Interviewer: The target is D-alanyl carrier protein from Lachnospiraceae.

Target sequence: MKEDILEILAELCEDEVVKEEEDVELFESGLLDSMAYLELLMEIETRLGITISPSEVSKDDINTPAKFVEFVMNKA

Starting antibody Fv: VH: EVQLVESGGGLVQPGGSLRLSCAASGFDINKDIIHWVRQAPGKGLEWVAYILGLPRFTDYADSVKGRFTISADTSKNTAYLQMNSLRAEDTAVYYCARLGPPLRRRSNEPYYYWGQGTLVTVSS VL: DIQMTQSPSSLSASVGDRVTITCRASQDISDALAWYQQKPGKAPKLLIYSASDLASGVPSRFSGSGSGTDFTLTISSLQPEDFATYYCQQYMQLPLTFGQGTKVEIK

Predicted structure:
């Protein structure tokens, strides 16, 4: 589960750093943008069957790989 | 071949309603994000709304929130923009579009597509 | 909301000229910027994405540069089919926002 979430995140960020640096800031660093984030949520639903509403999450709650993984796993 | 075709534009009085359609072909709207973008005559582009195919969610620009509703019918591969309580400032050409950069780890197929647009005129 | 400001609002140029259009974001958008070309009566056409990546089928005379807040679209040798209006668009955050446009006219 965690490894699958990180793989999807790395694909959308187009950078493997998210698998290595669990505290890297995803939006301020430019690793994610709003379009990539929407695609990330689509991939999480498609590949993992986990539904996340774009409006239920603030950036502060998911702005690092560690926080994003924790959020997705709590929704599972 | 990817194609987006808008329809349903026309003349409507202030306070009226209109429903636009965005018929998609060459891809499954349930696996994509459809945006509506409008352009007032002689003006620039303004983002209006998106619908996320799966999971099915929507969001809107503040200028239309509460008045416009975006939806989809997957059996027809078509998105809709229901526009209620129309105002003169809603007069524009309305485009549906796939927006977003290609991702290195996904297909290199281009996914930036715009329809031809449909004109909505809100006038007495 | 992120405001996108283009400069100039319009310009006149001759075929063969080098044309430069700038776009400034009100806050850091990294490289989450697209450039579009729009001709009268037509939908916008993507030229550049991720600030500098050329879209498929777009001539190599078009190029983009920049990161953060300051971005540039360059046409190295203007052709007759390049007379159009050009828009930048940020996609770092919602709402998606566009510059006001730059109209490129024949001199």
């Amino acid at each position: 589960m965690k490894e699958d979430i990180l793989e999807i995140l790395a694909e959308l960020c187009e950078d493997e750093v998210v698998k290595e640096e669990e505290d890297v800031e995803l939006f301020e660093s430019g690793l994610l943008d709003s379009m990539a984030y929407l695609e990330l949520l689509m991939e999480i639903e498609t590949r993992l069957g986990i539904t996340i509403s774009p409006s239920e999450v603030s950036k502060d709650d998911i702005n690092t790989p560690a926080k994003f993984v924790e959020f997705v796993m709590n929704k599972a | 071949e990817v194609q987006l075709v808008e329809s349903g534009g026309g003349l409507v009085q202030p306070g009226g309603s209109l429903r636009l359609s965005c018929a998609a072909s060459g891809f499954d709207i349930n696996k994509d994000i459809i945006h509506w973008v409008r352009q007032a005559p002689g003006k620039g582009l303004e983002w209006v709304a998106y619908i996320l195919g799966l999971p099915r969610f929507t969001d809107y620009a503040d200028s239309v929130k509460g008045r416009f509703t975006i939806s989809a019918d997957t059996s027809k591969n078509t998105a809709y923009l229901q526009m209620n309580s129309l105002r003169a400032e809603d007069t524009a050409v309305y485009y549906c579009a796939r927006l977003g950069p290609p991702l290195r780890r996904r297909s290199n197929e281009p996914y930036y597509y715009w329809g031809q647009g449909t004109l909505v005129t809100v006038s007495s | 909301d992120i405001q996108m400001t283009q400069s100039p609002s319009s310009l006149s140029a001759s075929v063969g000229d080098r044309v430069t259009i700038t776009c400034r974001a009100s806050q850091d958008i990294s490289d989450a910027l697209a450039w579009y070309q729009q001709k009268p009566g037509k939908a916008p056409k993507l030229l550049i994405y991720s600030a500098s990546d050329l879209a498929s089928g777009v001539p190599s005379r078009f190029s983009g540069s920049g990161s953060g807040t300051d971005f540039t679209l360059t046409i190295s040798s203007l052709q007759p089919e390049d007379f159009a209006t050009y828009y930048c668009q940020q996609y770092m955050q919602l709402p998606l926002t566009f510059g006001q446009g730059t109209k490129v006219e024949i001199k």

Designer: Every structure and every effect on binding described here comes from computation rather than from a measurement.

Interviewer: With residues numbered sequentially along each chain, what does heavy-chain G53V do?

Designer: Predicted binding is much weaker. This CDR-H2 glycine only grazes target M42, and valine makes no steady contact. Although a little packing appears elsewhere, heavy-chain I33, L54 and P55 lose their contacts with target M42, E45 and T51, respectively. I infer that a branched side chain disturbs how the loop sits. The starting design remains the template, the best design so far.

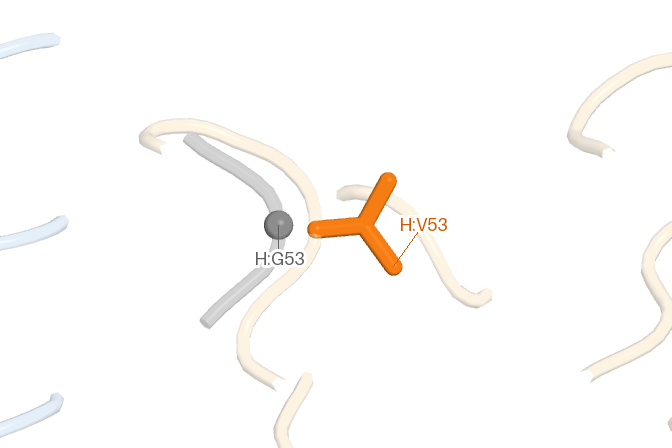
Heavy-chain G53V, with the old side chain gray and the new one orange; target residues, blue in close-ups, are too distant to appear here. Throughout, dashed lines are the polar contacts of just the one model drawn; the text counts only contacts that most of the models share.

Interviewer: What about heavy-chain D32N together with light-chain L94S?

Designer: The modelled interface deteriorates. Heavy-chain position 32 brushes target M42 before and after, as light-chain position 94 does target S34. The contacts don't explain the loss, and neither substitution can be singled out.

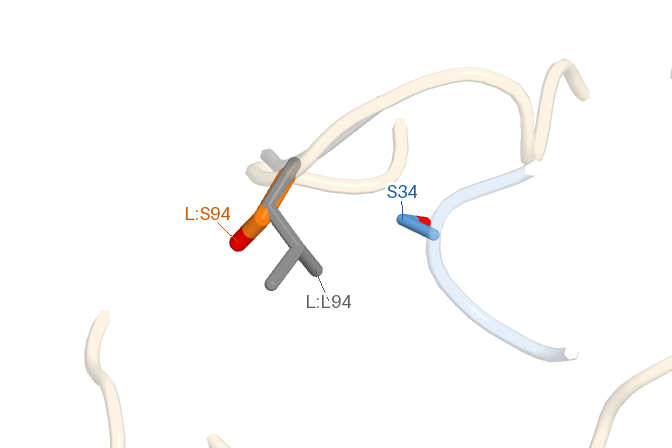
Light-chain L94S beside target S34.

Interviewer: How does light-chain L96A fare?

Designer: It makes predicted binding much weaker. In the template, this CDR-L3 leucine rests against target M35, pairing two hydrophobic side chains. The mutant has no reliable bound arrangement, so its contacts are unknown, but alanine is probably too short to cover the methionine.

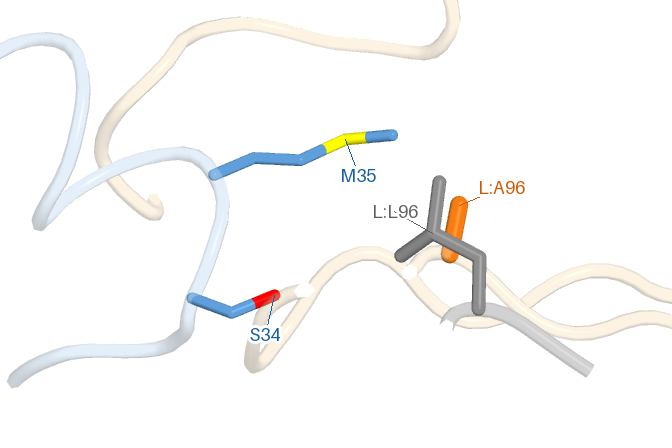
Light-chain L96A, overlaid on the template's pose, with target S34 and M35.

Interviewer: And heavy-chain K31M with heavy-chain R105H?

Designer: The modelled interface deteriorates sharply, and the mutant cannot be placed with confidence. Heavy-chain K31 only skims target M42, whereas heavy-chain R105 lies against target E11 and forms a salt bridge with E16. A shorter, mostly neutral histidine would plausibly suit that acidic patch less well, though the pair doesn't isolate it.

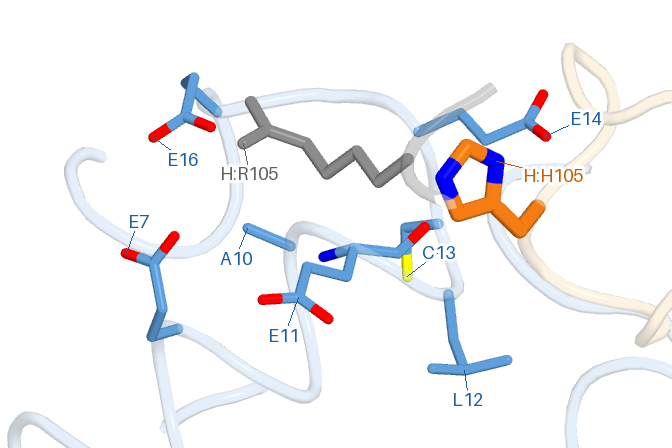
Heavy-chain R105H, overlaid on the template's pose, with target residues including E11, E14 and E16.

Interviewer: What happens with heavy-chain F57M?

Designer: Predicted binding becomes much weaker. The CDR-H2 phenylalanine lies along a target loop, touching T51, I52, S53 and P54. With methionine, no trustworthy pose emerges, which suggests that being hydrophobic is not enough to replace the flat, rigid ring.

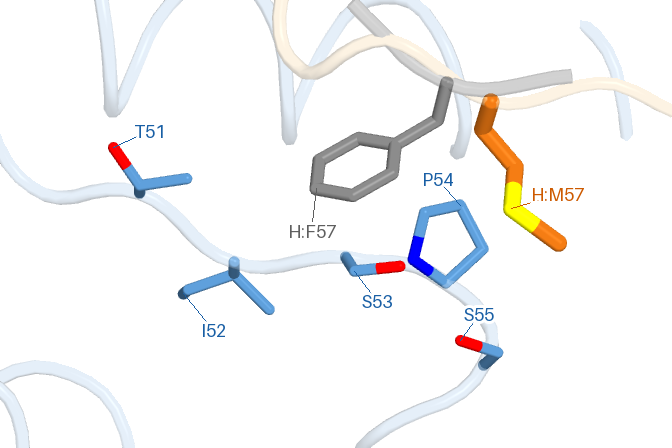
Heavy-chain F57M with the target stretch from T51 to S55.

Interviewer: Take heavy-chain P101S and P102R together.

Designer: The modelled interface improves greatly. The two CDR-H3 prolines make only glancing contact, P101 with target M35 and E39, and P102 with target E14. Now the serine hydrogen-bonds to target E39. The arginine forms a salt bridge with target D33, hydrogen-bonds to the backbone of target L12 and L31, and packs against target E14 and A36. Its own backbone also bonds to target E39.

The neighbours adjust too. Heavy-chain L103 gains a backbone hydrogen bond to target E39 and packing on E43, while heavy-chain R104 gives up its salt bridge to target E14. Proline has no backbone NH to donate, so the pair probably helps by offering this acidic surface both hydrogen-bond donors and a positive charge. Both substitutions enter the template.

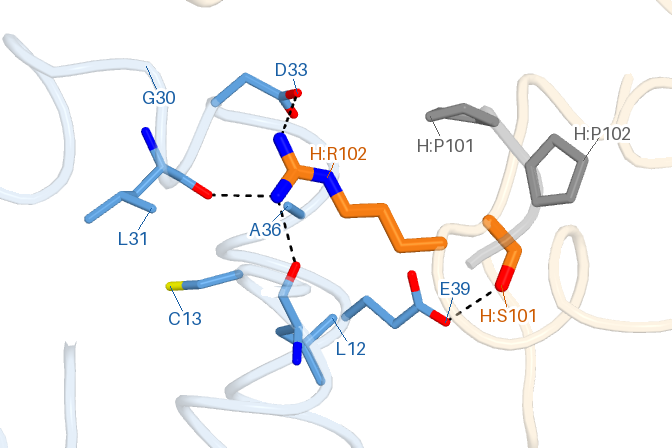
Heavy-chain P101S and P102R with target residues including L12, L31, D33, A36 and E39.

Interviewer: From there, what do heavy-chain S101K and R102Q give?

Designer: Weaker predicted binding. Lysine leans on target A36 but lacks the serine's hydrogen bond to target E39. Glutamine, shorter than arginine and uncharged, holds no steady contact, so the salt bridge to target D33 and the backbone bonds disappear. Either loss could matter.

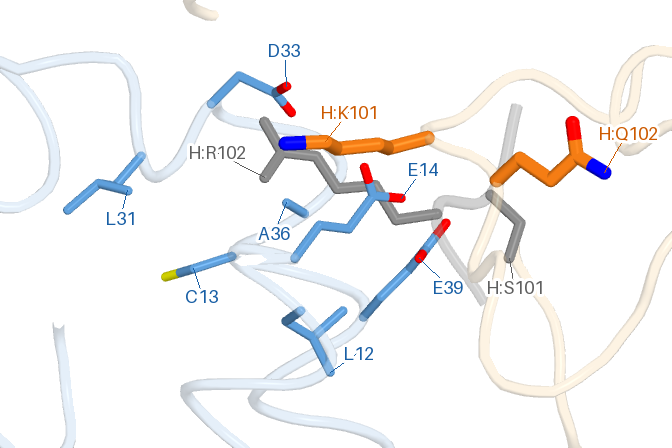
Heavy-chain S101K and R102Q with target residues including D33, A36 and E39.

Interviewer: Suppose heavy-chain G53A is combined with heavy-chain R102F.

Designer: Predicted binding is far weaker, with no dependable pose to inspect. Phenylalanine cannot reproduce the arginine's salt bridge or side-chain hydrogen bonds. Alanine also adds bulk near target M42, where valine already fares badly, so both substitutions are suspects.

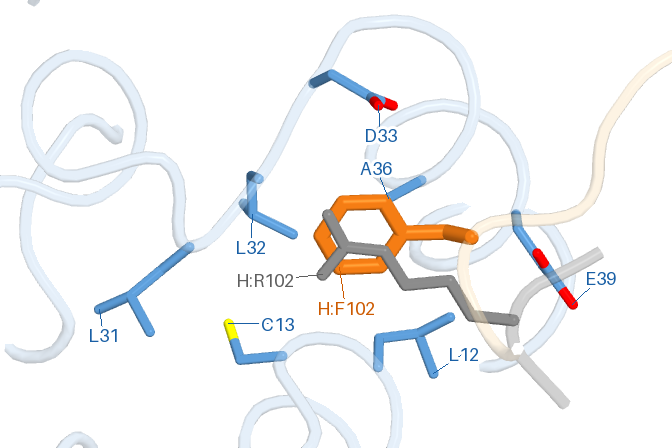
Heavy-chain R102F with target residues including L12, L31, D33 and E39.

Interviewer: What does heavy-chain F57S do?

Designer: The modelled interface deteriorates. Of the target stretch from T51 to P54, serine reaches only P54. Heavy-chain P55 shifts from target E45 and T51 to L41 and I52, and heavy-chain I33 loses target M42. Both replacements suggest that the ring fits this loop best, though the contacts don't explain why serine costs less than methionine does in the earlier template.

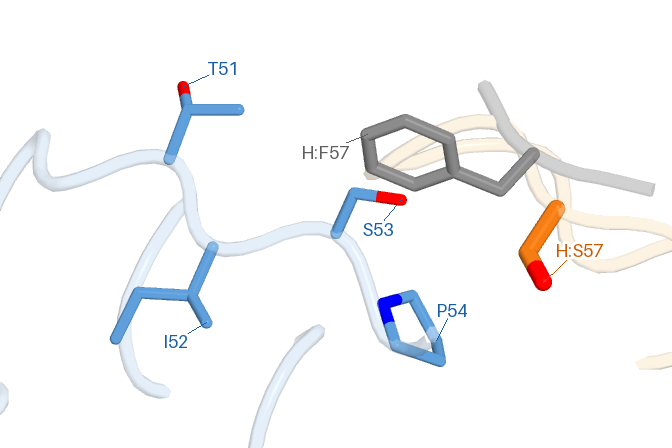
Heavy-chain F57S with target T51, I52, S53 and P54.

Interviewer: And heavy-chain I33F?

Designer: Predicted binding is much weaker. This CDR-H1 isoleucine sits on target L38 and M42, while phenylalanine touches M35, L38 and E39. Despite some new packing elsewhere, heavy-chain H35, L54 and P55 lose target M35, E45 and T51, respectively. The larger ring seems to displace its neighbours from their places on the target.

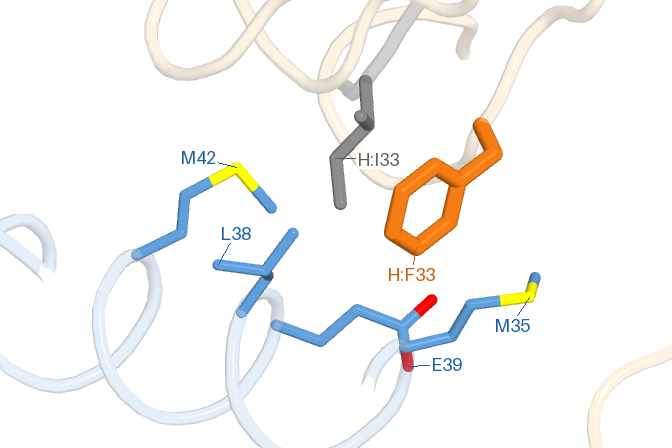
Heavy-chain I33F with target M35, L38, E39 and M42.

Interviewer: How about heavy-chain S101K paired with heavy-chain L103N?

Designer: This mutant's modelled interface deteriorates. Lysine merely skirts target E14, D33 and E39, without the serine's hydrogen bond. Asparagine keeps neither the leucine's packing on target L12, E39 and E43 nor its backbone bond to E39. Even the unchanged heavy-chain R102 loses its bonds to target L12 and L31, which suggests that its neighbours help position it. Extra positive charge near acidic residues is no guarantee of a salt bridge.

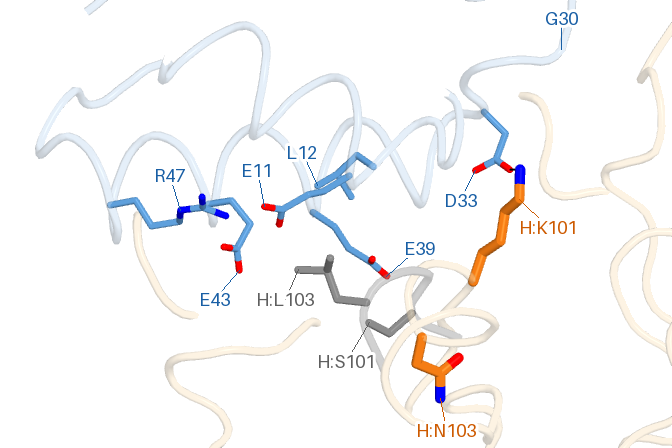
Heavy-chain S101K and L103N with target residues including L12, D33, E39 and E43.

Interviewer: What comes of light-chain S30V?

Designer: Predicted binding is stronger. The CDR-L1 serine hardly reaches target S29 and G30, whereas valine settles against both. Glycine leaves its backbone exposed, and a compact nonpolar side chain probably covers that surface well. The template now carries this valine too.

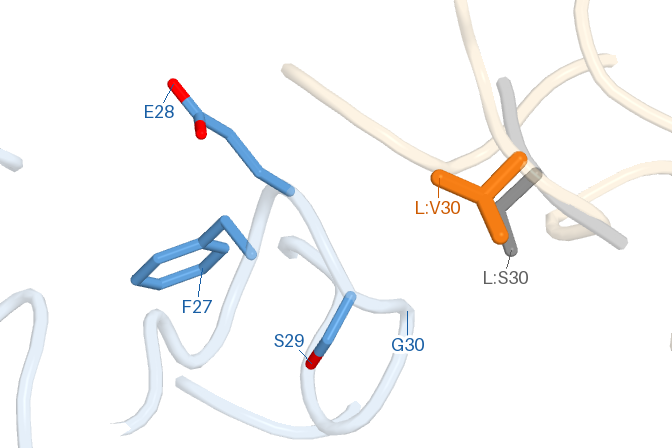
Light-chain S30V with target F27, E28, S29 and G30.

Interviewer: What about heavy-chain I33L with heavy-chain R106L?

Designer: Together they weaken predicted binding. Leucine at 33 keeps target L38 but loses M42, so the isoleucine's branching may matter. Leucine at 106 drops the arginine's faint contact with target E11 and E14 and removes a positive charge near them. I can't apportion the effect between the two.

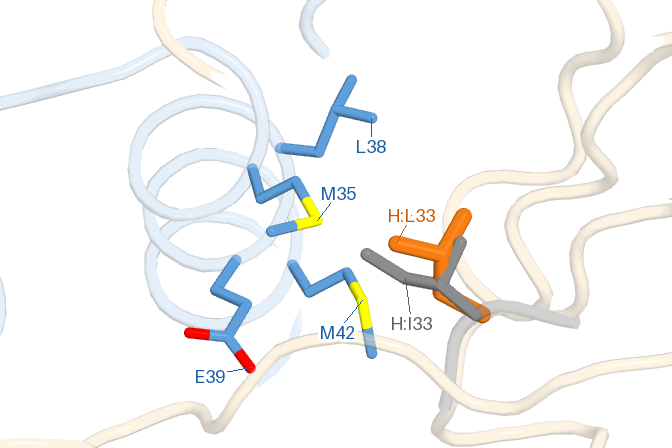
Heavy-chain I33L with target M35, L38, E39 and M42.

Interviewer: And heavy-chain D32E alongside light-chain V30G?

Designer: The modelled interface deteriorates severely. Glycine gives up the valine's packing on target S29 and G30, while glutamate, like aspartate, only brushes target M42. Heavy-chain L54 loses target E45, and a backbone hydrogen bond to target S34 passes from light-chain Y91 to M92. Removing the valine is a plausible cause, but the glutamate may contribute.

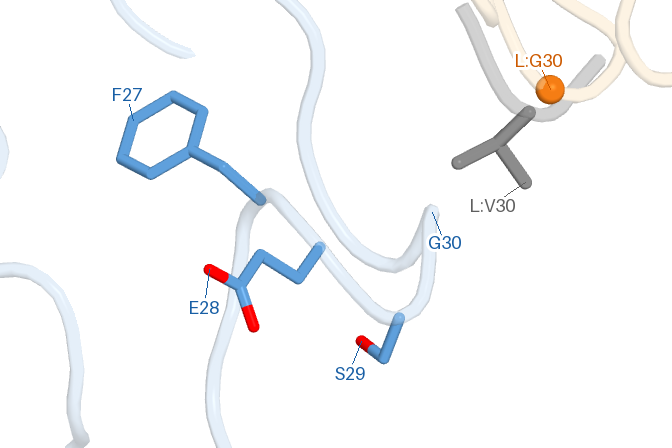
Light-chain V30G with the target stretch from F27 to G30.

Interviewer: How does heavy-chain P55L compare with the template?

Designer: Its predicted binding is weaker. Proline touches target E45 and T51, while leucine keeps E45 and trades T51 for L41 and M42. Heavy-chain R106 also picks up target E11. The added hydrophobic contact looks attractive, but proline's restraint on the CDR-H2 backbone may be worth more.

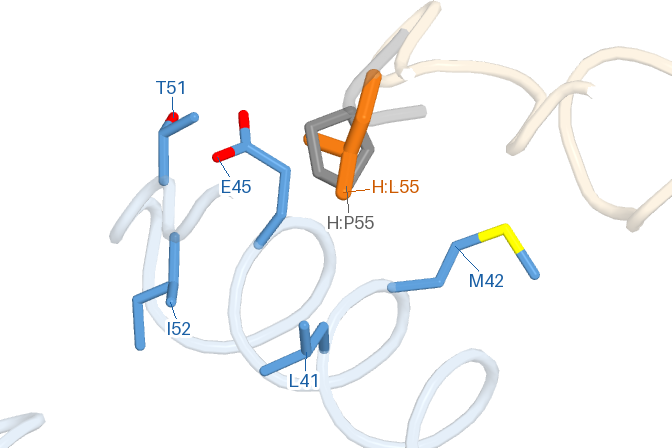
Heavy-chain P55L with target L41, M42, E45, T51 and I52.

Interviewer: What is the effect of light-chain V30E?

Designer: Much weaker predicted binding. Glutamate still lies against target S29 and G30 and also reaches E28. Light-chain M92 gains packing on target F27 and again takes over a hydrogen bond to S34 from light-chain Y91. I suspect that placing a negative charge beside target E28 outweighs the extra contact.

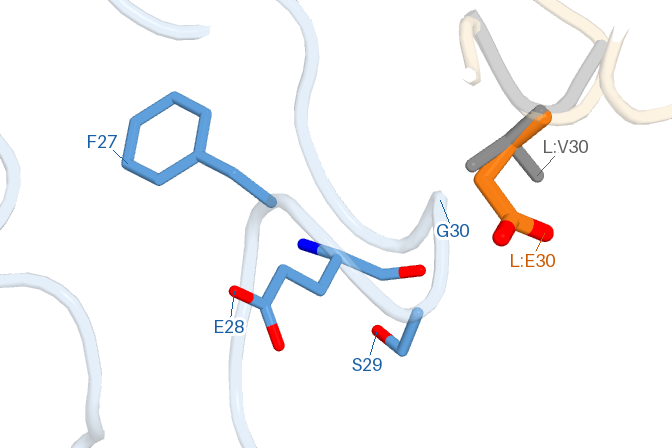
Light-chain V30E with target F27, E28, S29 and G30.

Interviewer: And heavy-chain H35Y?

Designer: Predicted binding is about unchanged. Histidine packs against target M35, while tyrosine makes only light contact with M35 and L38. That particular histidine contact appears dispensable, but tyrosine brings no clear gain, so the template keeps histidine.

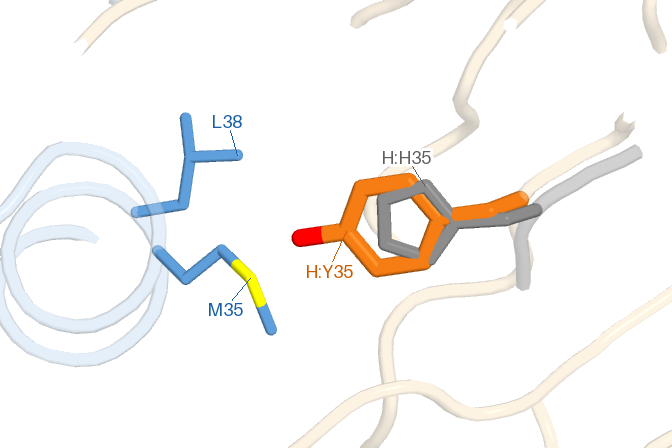
Heavy-chain H35Y with target M35 and L38.

Interviewer: What do heavy-chain P55G and P110H do together?

Designer: The modelled interface deteriorates greatly. Glycine loses the proline's contacts with target E45 and T51, and position 110 has no steady contact either way. Heavy-chain R56 gains a salt bridge to target E45, but heavy-chain I33 loses target M42, and heavy-chain R102 loses its hydrogen bonds to target L12 and E39. Removing either proline could loosen a loop and so disturb distant contacts. The template stays as it is.

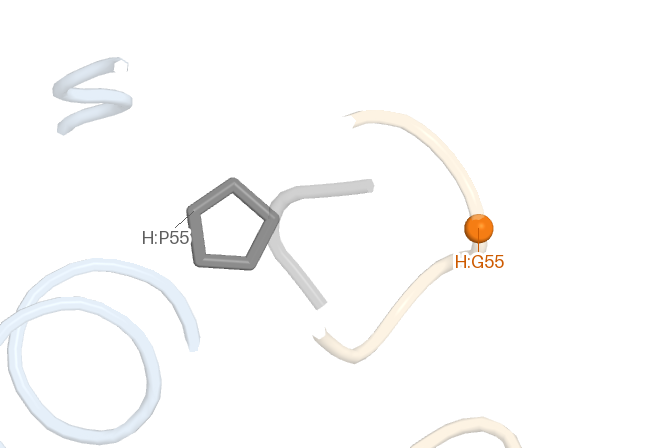
Heavy-chain P55G, with the template overlaid on the mutant's pose and no target residue near enough to draw.

Interviewer: Which design is best overall?

Designer: The one carrying heavy-chain P101S and P102R and light-chain S30V. Its predicted binding is much stronger than the starting design's, and its interface is modelled with confidence.

Final design: VH: EVQLVESGGGLVQPGGSLRLSCAASGFDINKDIIHWVRQAPGKGLEWVAYILGLPRFTDYADSVKGRFTISADTSKNTAYLQMNSLRAEDTAVYYCARLGSRLRRRSNEPYYYWGQGTLVTVSS VL: DIQMTQSPSSLSASVGDRVTITCRASQDIVDALAWYQQKPGKAPKLLIYSASDLASGVPSRFSGSGSGTDFTLTISSLQPEDFATYYCQQYMQLPLTFGQGTKVEIK

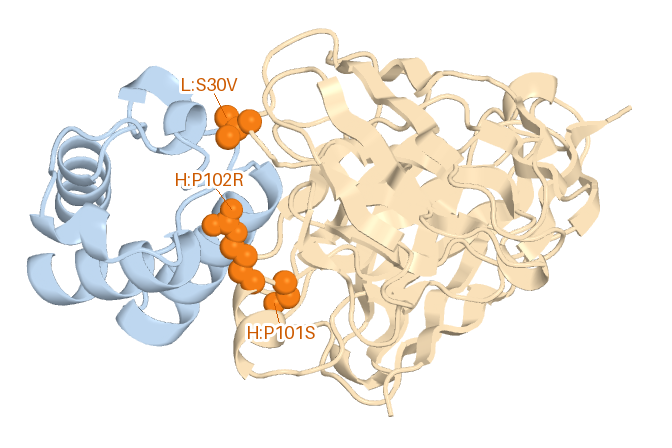
The whole final complex, with the target pale blue, the binder pale orange and the side chains that differ from the start as orange spheres.

Interviewer: So what does this target want from a binder?

Designer: The predictions favor well-placed hydrogen-bond donors and positive charge against its acidic surface. That means a small polar serine at heavy-chain 101 for target E39, and an arginine at 102 that reaches target D33 and the backbone of L12 and L31. Beside them, heavy-chain L103 covers target L12 and E43, and heavy-chain R105 pairs with target E14.

Along the target helix, they favor hydrophobic side chains of the right shape: light-chain L96 on target M35, heavy-chain I33 and L52 on target L38 and M42, and heavy-chain Y50 on target L38. At the edges, they favor an aromatic ring at heavy-chain 57 for the target loop from T51 to P54, and a compact nonpolar residue at light-chain 30 for target S29 and G30. Light-chain Y91 and M92 hold target S34 through their backbones, though no mutant tests them.

The predictions argue against adding bulk at heavy-chain 33 or 53, trimming light-chain L96, replacing heavy-chain P55 or F57, and putting an acidic side chain near target E28. They favor keeping the fit of neighbouring residues over simply touching more of the target.